Biochemist: The target is a WYL domain-containing protein from Carnobacterium divergens: MQKQTKLGTDFEVEIKEQAKDLFYKENYPSMKLIETDKIIIKGSYQQHEEPFIANYLLRYGETILAIRPPALKKIVENRINELAKYYQNIQ

The starting nanobody, numbered sequentially rather than by an antibody scheme, is: EVQLVESGGGLVQPGGSLRLSCAASGGTPGSDIFGWFRQAPGKEREFVAAIDVSSGITAYADSVKGRFTISADNSKNTAYLQMNSLKPEDTAVYYCAKGQMGEYYDWGQGTLVTVSS

Computed backbone of the complex, before any changes:
């Protein structure tokens, strides 16, 4: 907890216009939507929350245009690969 | 404010098992994560396990993976930590925490687990 709050990672996710409603229907208190020439979700997550933020981002599908930092993008990619493997083995 | 009450701590021999419980009451609706943390004397508090109650997704520290299992019962607003194959190194005060991603958690008072022959 002391270290988790000091080790939190700020993130940004750029999304398409149509995903704005998705954000407003479900988000976490640390997240904000910033609209300039781009639409960006800003927020933070702690190291042990990586599986949770990755799962949250999956709901956006192909409306995500960019994920920062690259470490978060990799976490999401890994989660997608895990799901793909899972689905290959279901009936 | 969420109130968290841990229970289930105690003295156990190496190789033994304990099950910790964390009952939550009060506070703000929408808290989605239960976590367990521990602190041994003279050491910093460390992450043990967490569960996102809405999705059922779990996370574990490497040191406990395969030995500890976190679960939750949404109807009782309660989280559990099943601790198997306990080692002296697991001796610590175990704290339950509850909150939302990226926010400060609410914390319980802690329950002592001692693993000793």

Structural biologist: All the structures and binding outcomes here are computed predictions, not measurements.

Biochemist: The binder's D32 in CDR1 grazes target Y28, and its D52 in CDR2 rests against target F52. Does D32->L/D52->R cost us any binding?

Structural biologist: Yes, predicted binding falls. L32 finds no steady partner, while R52 forms a salt bridge with target E26, hydrogen-bonds to Y28 and lies against Y28 and F52. Binder I33 loses target E49, and CDR3 contacts rearrange, which may outweigh the new pairing. The starting design stays the parent.

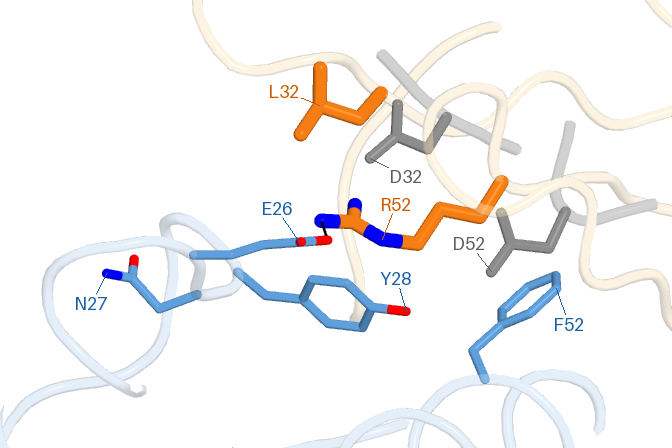
D32->L/D52->R near target E26, Y28 and F52, with old side chains gray, new ones orange and target residues blue. Here and below, any dashes link polar atoms that lie close in one sampled model; the discussion ignores those that don't recur across predictions.

Biochemist: In CDR3, the G102 backbone hydrogen-bonds to target E49, and Y104 touches target T5. Is G102->T/Y104->R predicted to be the better binder?

Structural biologist: No, it is predicted to be worse. T102 meets target P29 but gives up the E49 bond, and R104 makes no lasting contact. A branched threonine may not suit the backbone shape that bond requires.

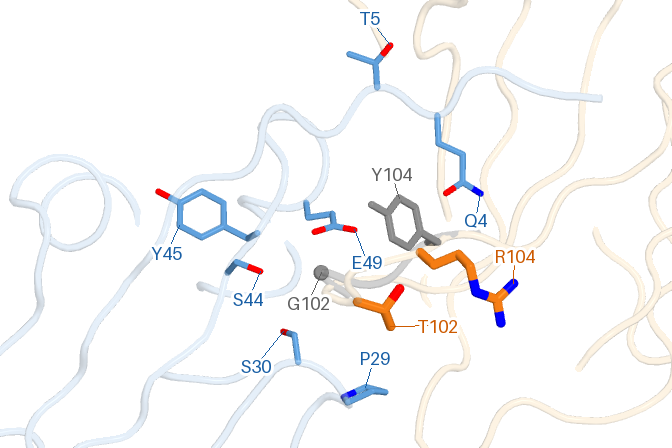
G102->T/Y104->R with target T5, P29 and E49.

Biochemist: CDR3's M101 sits among target Y28, Y45, E49, F52 and I53, its backbone bonded to S30, while binder G102 bonds to E49. Should M101->F/G102->L keep, gain or lose binding?

Structural biologist: It is likely to lose binding. The pose shifts, and F101 touches target Y28, M31, F52 and I53 without the S30 bond. L102 keeps the E49 bond and contacts target S30, S44, Y45 and E49. The added bulk may unseat the loop.

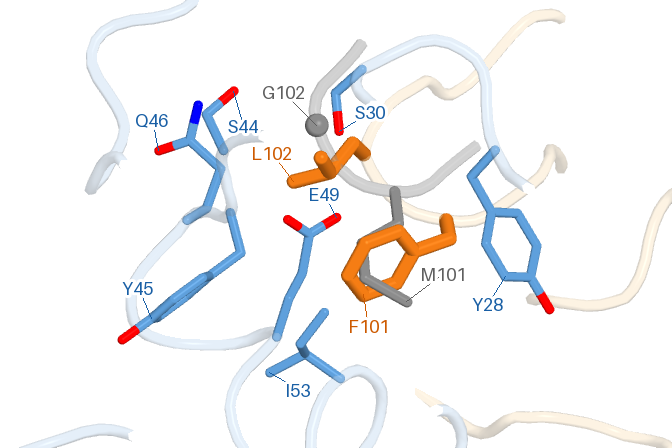
M101->F/G102->L with target Y28, S30, Y45, E49 and I53.

Biochemist: CDR3's E103 touches target P29 and hydrogen-bonds to the S30 backbone, and its neighbor Y104 meets target T5. Would you expect E103->R/Y104->A to help engagement?

Structural biologist: Yes, it should help, and this variant becomes the parent. R103 lies against target S30 and makes a backbone hydrogen bond to Q46, which A104 only brushes. Binder Y105 loses target H48. The loop may settle better this way, though neither mutation can be credited alone.

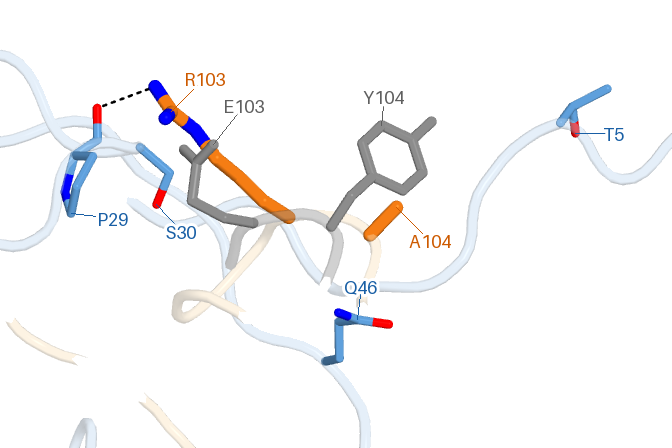
E103->R/Y104->A with target T5, P29, S30 and Q46.

Biochemist: CDR1's I33 leans on target E49 and F52, while CDR2's S55 skims target N55. Is I33->S/S55->E tolerated without loss of affinity?

Structural biologist: No, predicted affinity drops sharply. The binder cannot be placed reliably, so its new contacts are unknown. A small, polar serine plausibly fails to cover the target's F52 ring as isoleucine does.

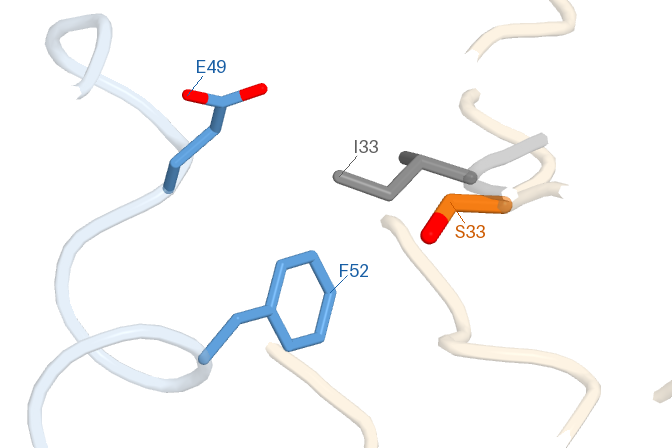
I33->S with target E49 and F52.

Biochemist: CDR2's A50 touches target F52, and CDR3's Q100 touches target P29. Should A50->I/Q100->D be avoided?

Structural biologist: No, it boosts predicted binding, and both mutations carry forward. I50 reaches target H48 as well as F52, while D100 stays against P29. A larger aliphatic side chain probably fills the space by those rings better, although the aspartate may contribute.

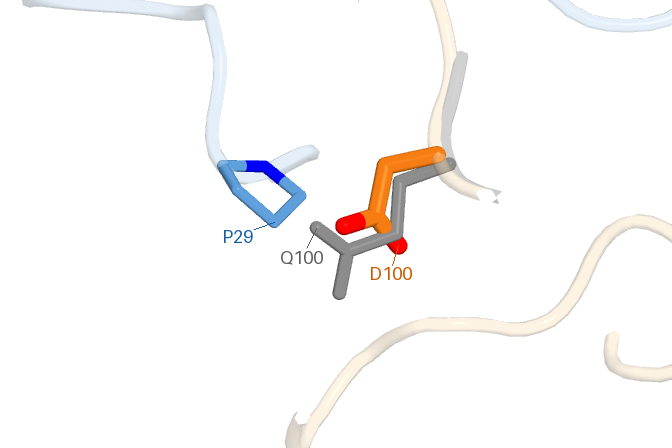
Q100->D with target P29.

Biochemist: Binder M101 occupies the target pocket lined by Y28, Y45, E49, F52 and I53. Binder R103 now contacts target P29 and S30, with hydrogen bonds to P29 and Q46. Does M101->L/R103->A cost us anything?

Structural biologist: No, predicted binding holds about level, so the parent stays. L101 reproduces methionine's contacts, A103 keeps the backbone bond to target Q46, and binder G102 gains one to target S44. Leucine apparently fits, and the arginine side chain seems dispensable in this combination.

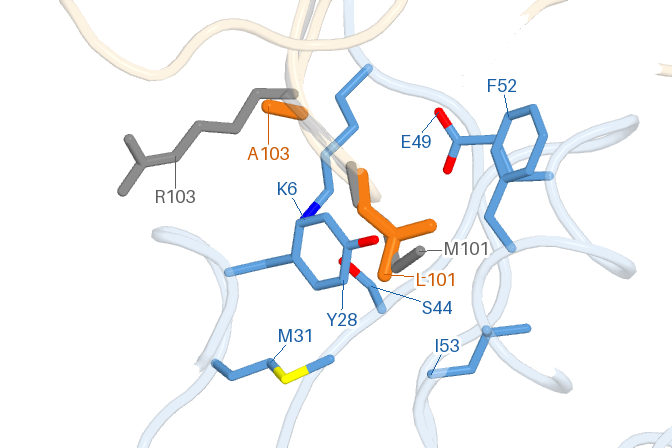
M101->L/R103->A with target Y28, S44, E49, F52 and I53.

Biochemist: Binder I33 covers target E49 and F52, and CDR2's I57 spans target P51, F52 and N55. Is I33->T/I57->P predicted to bind better?

Structural biologist: No, it is predicted to be far worse, with no trustworthy pose. Both mutations probably strip nonpolar cover from target F52, and proline may also distort the CDR2 backbone.

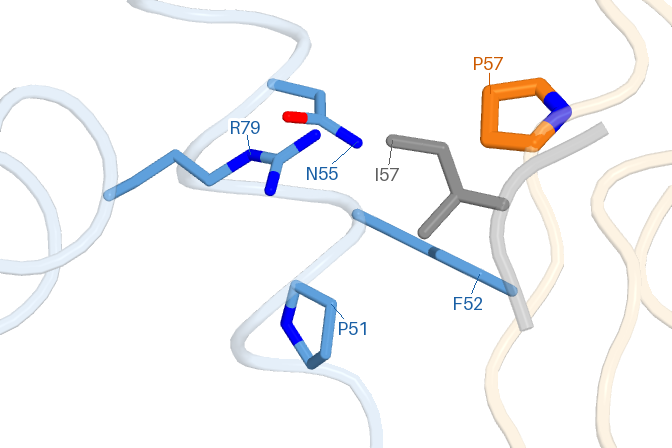
I57->P with target P51, F52 and N55.

Biochemist: With binder I33 against target E49 and F52, and the binder's G102 backbone bonded to E49, is I33->N/G102->K expected to keep, gain or lose binding?

Structural biologist: It is likely to lose a great deal. No dependable arrangement emerges. That again coincides with a polar replacement for I33, though lysine could also crowd the CDR3 loop.

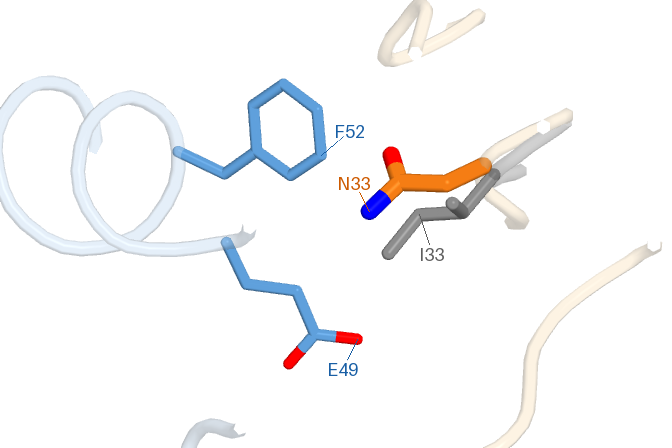
I33->N with target E49 and F52, the variant laid onto the parent's pose.

Biochemist: Binder D52 hydrogen-bonds to target Y28 and touches F52, while binder R103 engages target P29, S30 and Q46. Would you expect D52->Y/R103->V to help?

Structural biologist: No, it should hinder engagement severely. The binder adopts a different pose, with Y52 just reaching target P51 and V103 grazing target E26, Y28, Y56 and R59. Tyrosine may be too large for the aspartate's place.

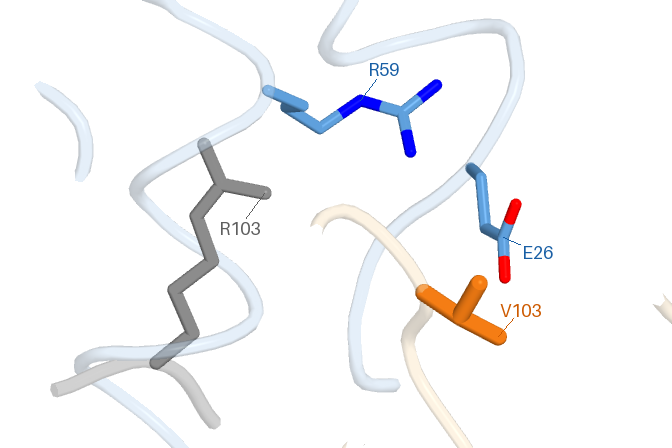
R103->V with target E26 and R59, the parent laid onto the new pose.

Biochemist: Binder S55 hardly reaches target N55, while CDR3's Y105 rests on target Q46 and hydrogen-bonds to E49. Is S55->Q/Y105->L tolerated?

Structural biologist: No, modelled affinity falls steeply. The binder docks differently, with Q55 against target E82, and L105 against target Y28 and F52, its backbone bonded to Y28. Leucine lacks the tyrosine hydroxyl, whose likely bond to E49 may help orient the parent.

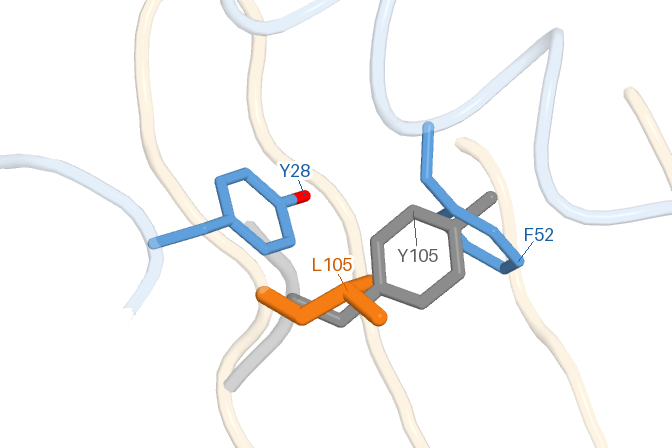
Y105->L with target Y28 and F52, the parent laid onto the new pose.

Biochemist: Take binder S55 again, at the edge of target N55, and binder R103, against target P29, S30 and Q46. Should S55->N/R103->N be avoided?

Structural biologist: Yes, predicted binding drops. The binder's new N55 only skims target Y28 and N55, and N103 retains just the backbone bond to Q46. Binder I50 also loses target H48, and Y105 loses target Q46. Since alanine at 103 can be tolerated, this wider loosening may matter more than the missing arginine.

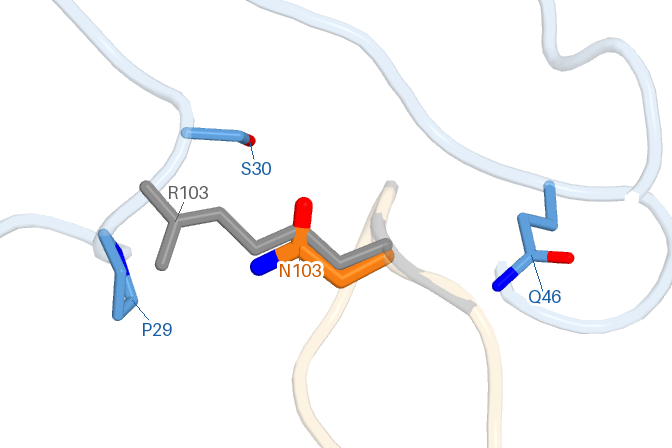
R103->N with target P29, S30 and Q46.

Biochemist: Binder D52 meets target Y28 and F52, and binder R103 meets target P29, S30 and Q46. Does D52->F/R103->Y cost us binding?

Structural biologist: Yes, the predicted loss is large. The placement is too uncertain to read contacts from, so crowding by the new aromatic rings is only a guess.

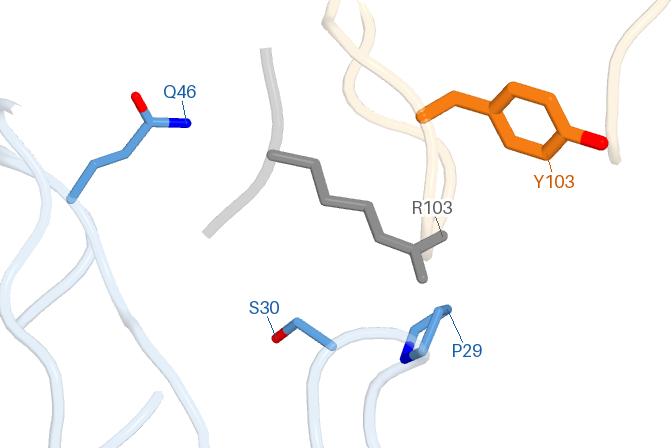
R103->Y with target P29, S30 and Q46, the variant laid onto the parent's pose.

Biochemist: Binder D32 has no stable contact in this parent, and M101 fills the pocket between target Y28, Y45, E49, F52 and I53. Is D32->P/M101->L predicted to be the better binder?

Structural biologist: Yes, it is predicted better and becomes the parent. P32 settles against target Y28, while L101 preserves the pocket contacts and the backbone bond to S30. Proline offers the tyrosine a nonpolar ring and may stiffen CDR1. That is a plausible source of the gain, but no variant isolates it.

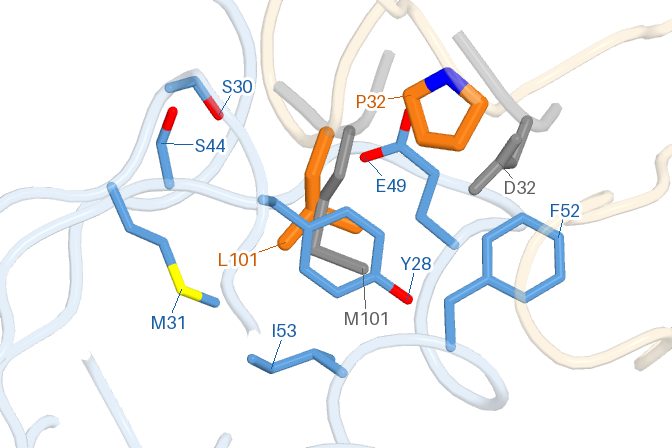
D32->P/M101->L with target Y28, S30, E49, F52 and I53.

Biochemist: Binder L101 holds that pocket, and R103 now lies along target Q4, K6 and S30, hydrogen-bonding to S44 and Q46. Should L101->F/R103->K keep, gain or lose binding?

Structural biologist: It is likely to lose heavily. F101 keeps the pocket contacts and adds target M31, but K103 touches only S30. Binder P32 loses target Y28, and I57 loses target P51. Both variants with phenylalanine here fare worse, suggesting that the ring is oversized, though lysine's missing bonds could matter too.

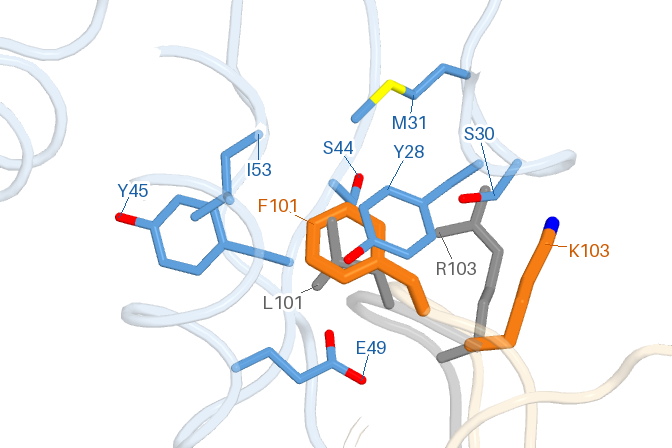
L101->F/R103->K with target Y28, S30, M31, S44 and Y45.

Biochemist: Binder I50 bridges target H48 and F52, and R103 engages target Q4, K6, S30, S44 and Q46. Would you expect I50->S/R103->A to help engagement?

Structural biologist: No, it should hinder it greatly. The pose shifts, S50 has no steady partner, and A103 merely brushes the target around Y28 and Y56. Binder I33, D52 and L101 lose target E49, Y28 and F52, respectively. Alanine at 103 is tolerated in an earlier background, so serine is the likelier culprit.

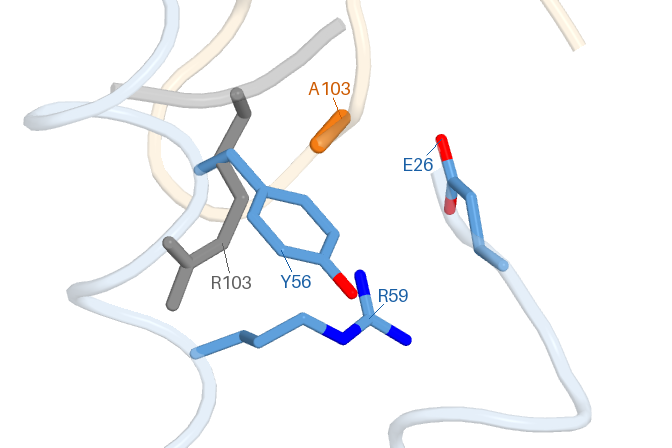
R103->A with target E26, Y56 and R59, the parent laid onto the new pose.

Biochemist: CDR1's G30 grazes target P29, while binder I50 sits against target H48 and F52. Is G30->K/I50->W tolerated without loss of affinity?

Structural biologist: No, computed affinity is much lower. K30 still only grazes P29, and W50 still meets H48 and F52. Binder D100 gains a hydrogen bond to target S30, but I33 loses target E49 and Y105 loses target Q46. Tryptophan may wedge the surfaces apart, though the contacts hardly explain so large a drop.

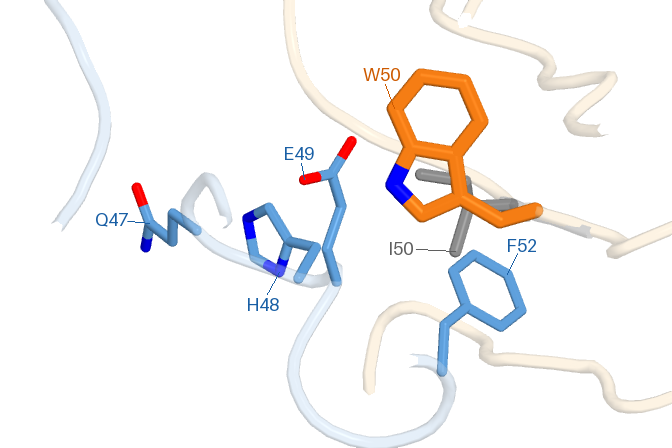
I50->W with target H48, E49 and F52.

Biochemist: In CDR1, S31 has no consistent partner and P32 rests on target Y28. Should S31->M/P32->A be avoided?

Structural biologist: Yes, predicted binding drops a long way. In a different pose, M31 makes backbone hydrogen bonds to target N55 and R79 and touches E82 and L83, while A32 scarcely reaches target N55. Removing proline may loosen the loop, or methionine may favor the other site.

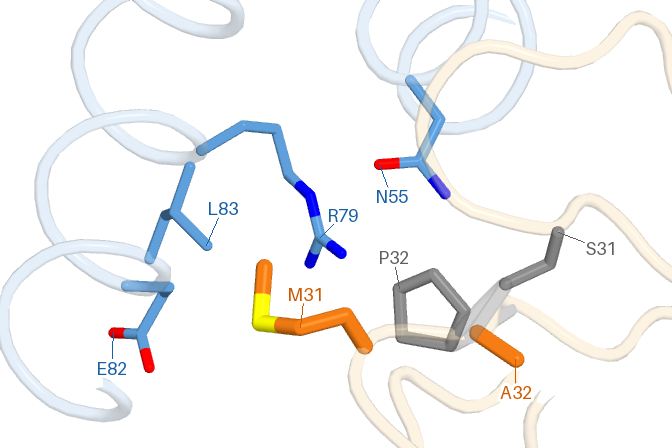
S31->M/P32->A with target N55, R79, E82 and L83, the parent laid onto the new pose.

Biochemist: Binder D52 contacts target Y28 and F52 and hydrogen-bonds to Y28, while R103 meets target Q4, K6, S30, S44 and Q46. Does D52->Y/R103->Q cost us anything?

Structural biologist: Yes, much of the predicted binding is lost. Y52 keeps the aspartate's contacts, but the pose shifts and binder P32 leaves target Y28. Q103 touches target P29 and retains the Q46 backbone bond, losing arginine's other partners. Bulk at 52 may displace CDR1, though the mutations' effects cannot be separated.

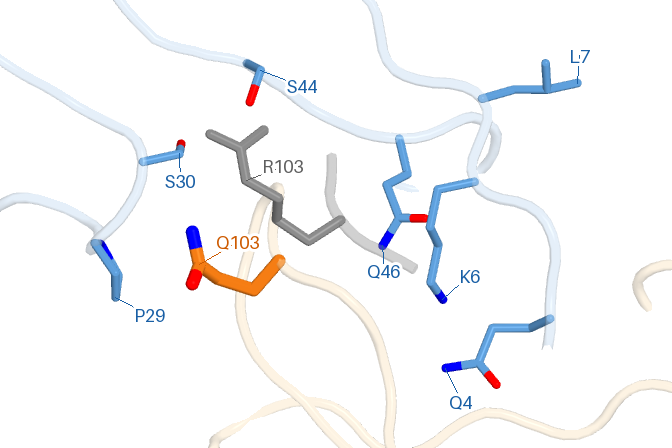
R103->Q with target Q4, K6, P29, S30, S44 and Q46.

Biochemist: Which design comes out best overall?

Structural biologist: The one carrying D32->P/A50->I/Q100->D/M101->L/E103->R/Y104->A. It is predicted to bind far better than the start, with a confidently modelled interface. Its sequence is: EVQLVESGGGLVQPGGSLRLSCAASGGTPGSPIFGWFRQAPGKEREFVAIIDVSSGITAYADSVKGRFTISADNSKNTAYLQMNSLKPEDTAVYYCAKGDLGRAYDWGQGTLVTVSS

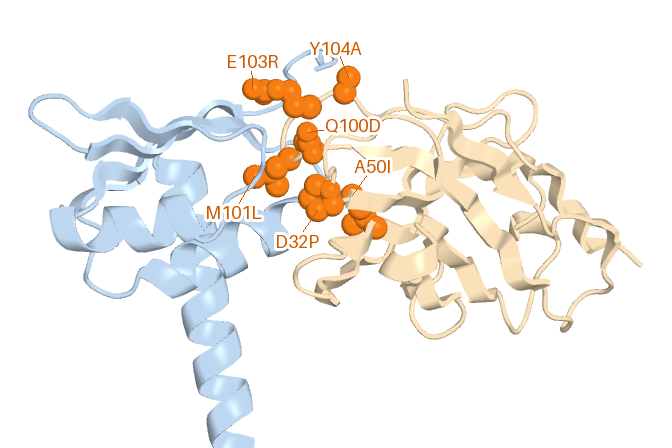
The whole final complex, with the target pale blue, the binder pale orange and side chains that differ from the start as orange spheres.

Biochemist: What does this target want from a binder?

Structural biologist: The predictions favor medium-sized aliphatic side chains around target F52: isoleucines at binder 33, 50 and 57, and leucine or methionine at 101 in the adjoining pocket. Binder I50 and framework F47 also cover target H48. Target Y28 is best served by proline at binder 32 and a compact, hydrogen-bonding aspartate at 52.

In CDR3 they favor a backbone lying close to the target. G102 hydrogen-bonds to target L7, S44 and E49, R103 to target Q46, and a small A104 to target T5. On either side, D100 rests on target P29 and Y105 bonds to target E49. Arginine at 103 features in the best design, although alanine is tolerated in one pairing.

They disfavor polar replacements at binder 33, serine or tryptophan at 50, bulky residues at 52, phenylalanine at 101 and replacing G102. Because every variant changes two positions, these preferences remain inferences, but they suggest that a new contact is seldom worth disturbing the fit around target Y28, E49 and F52.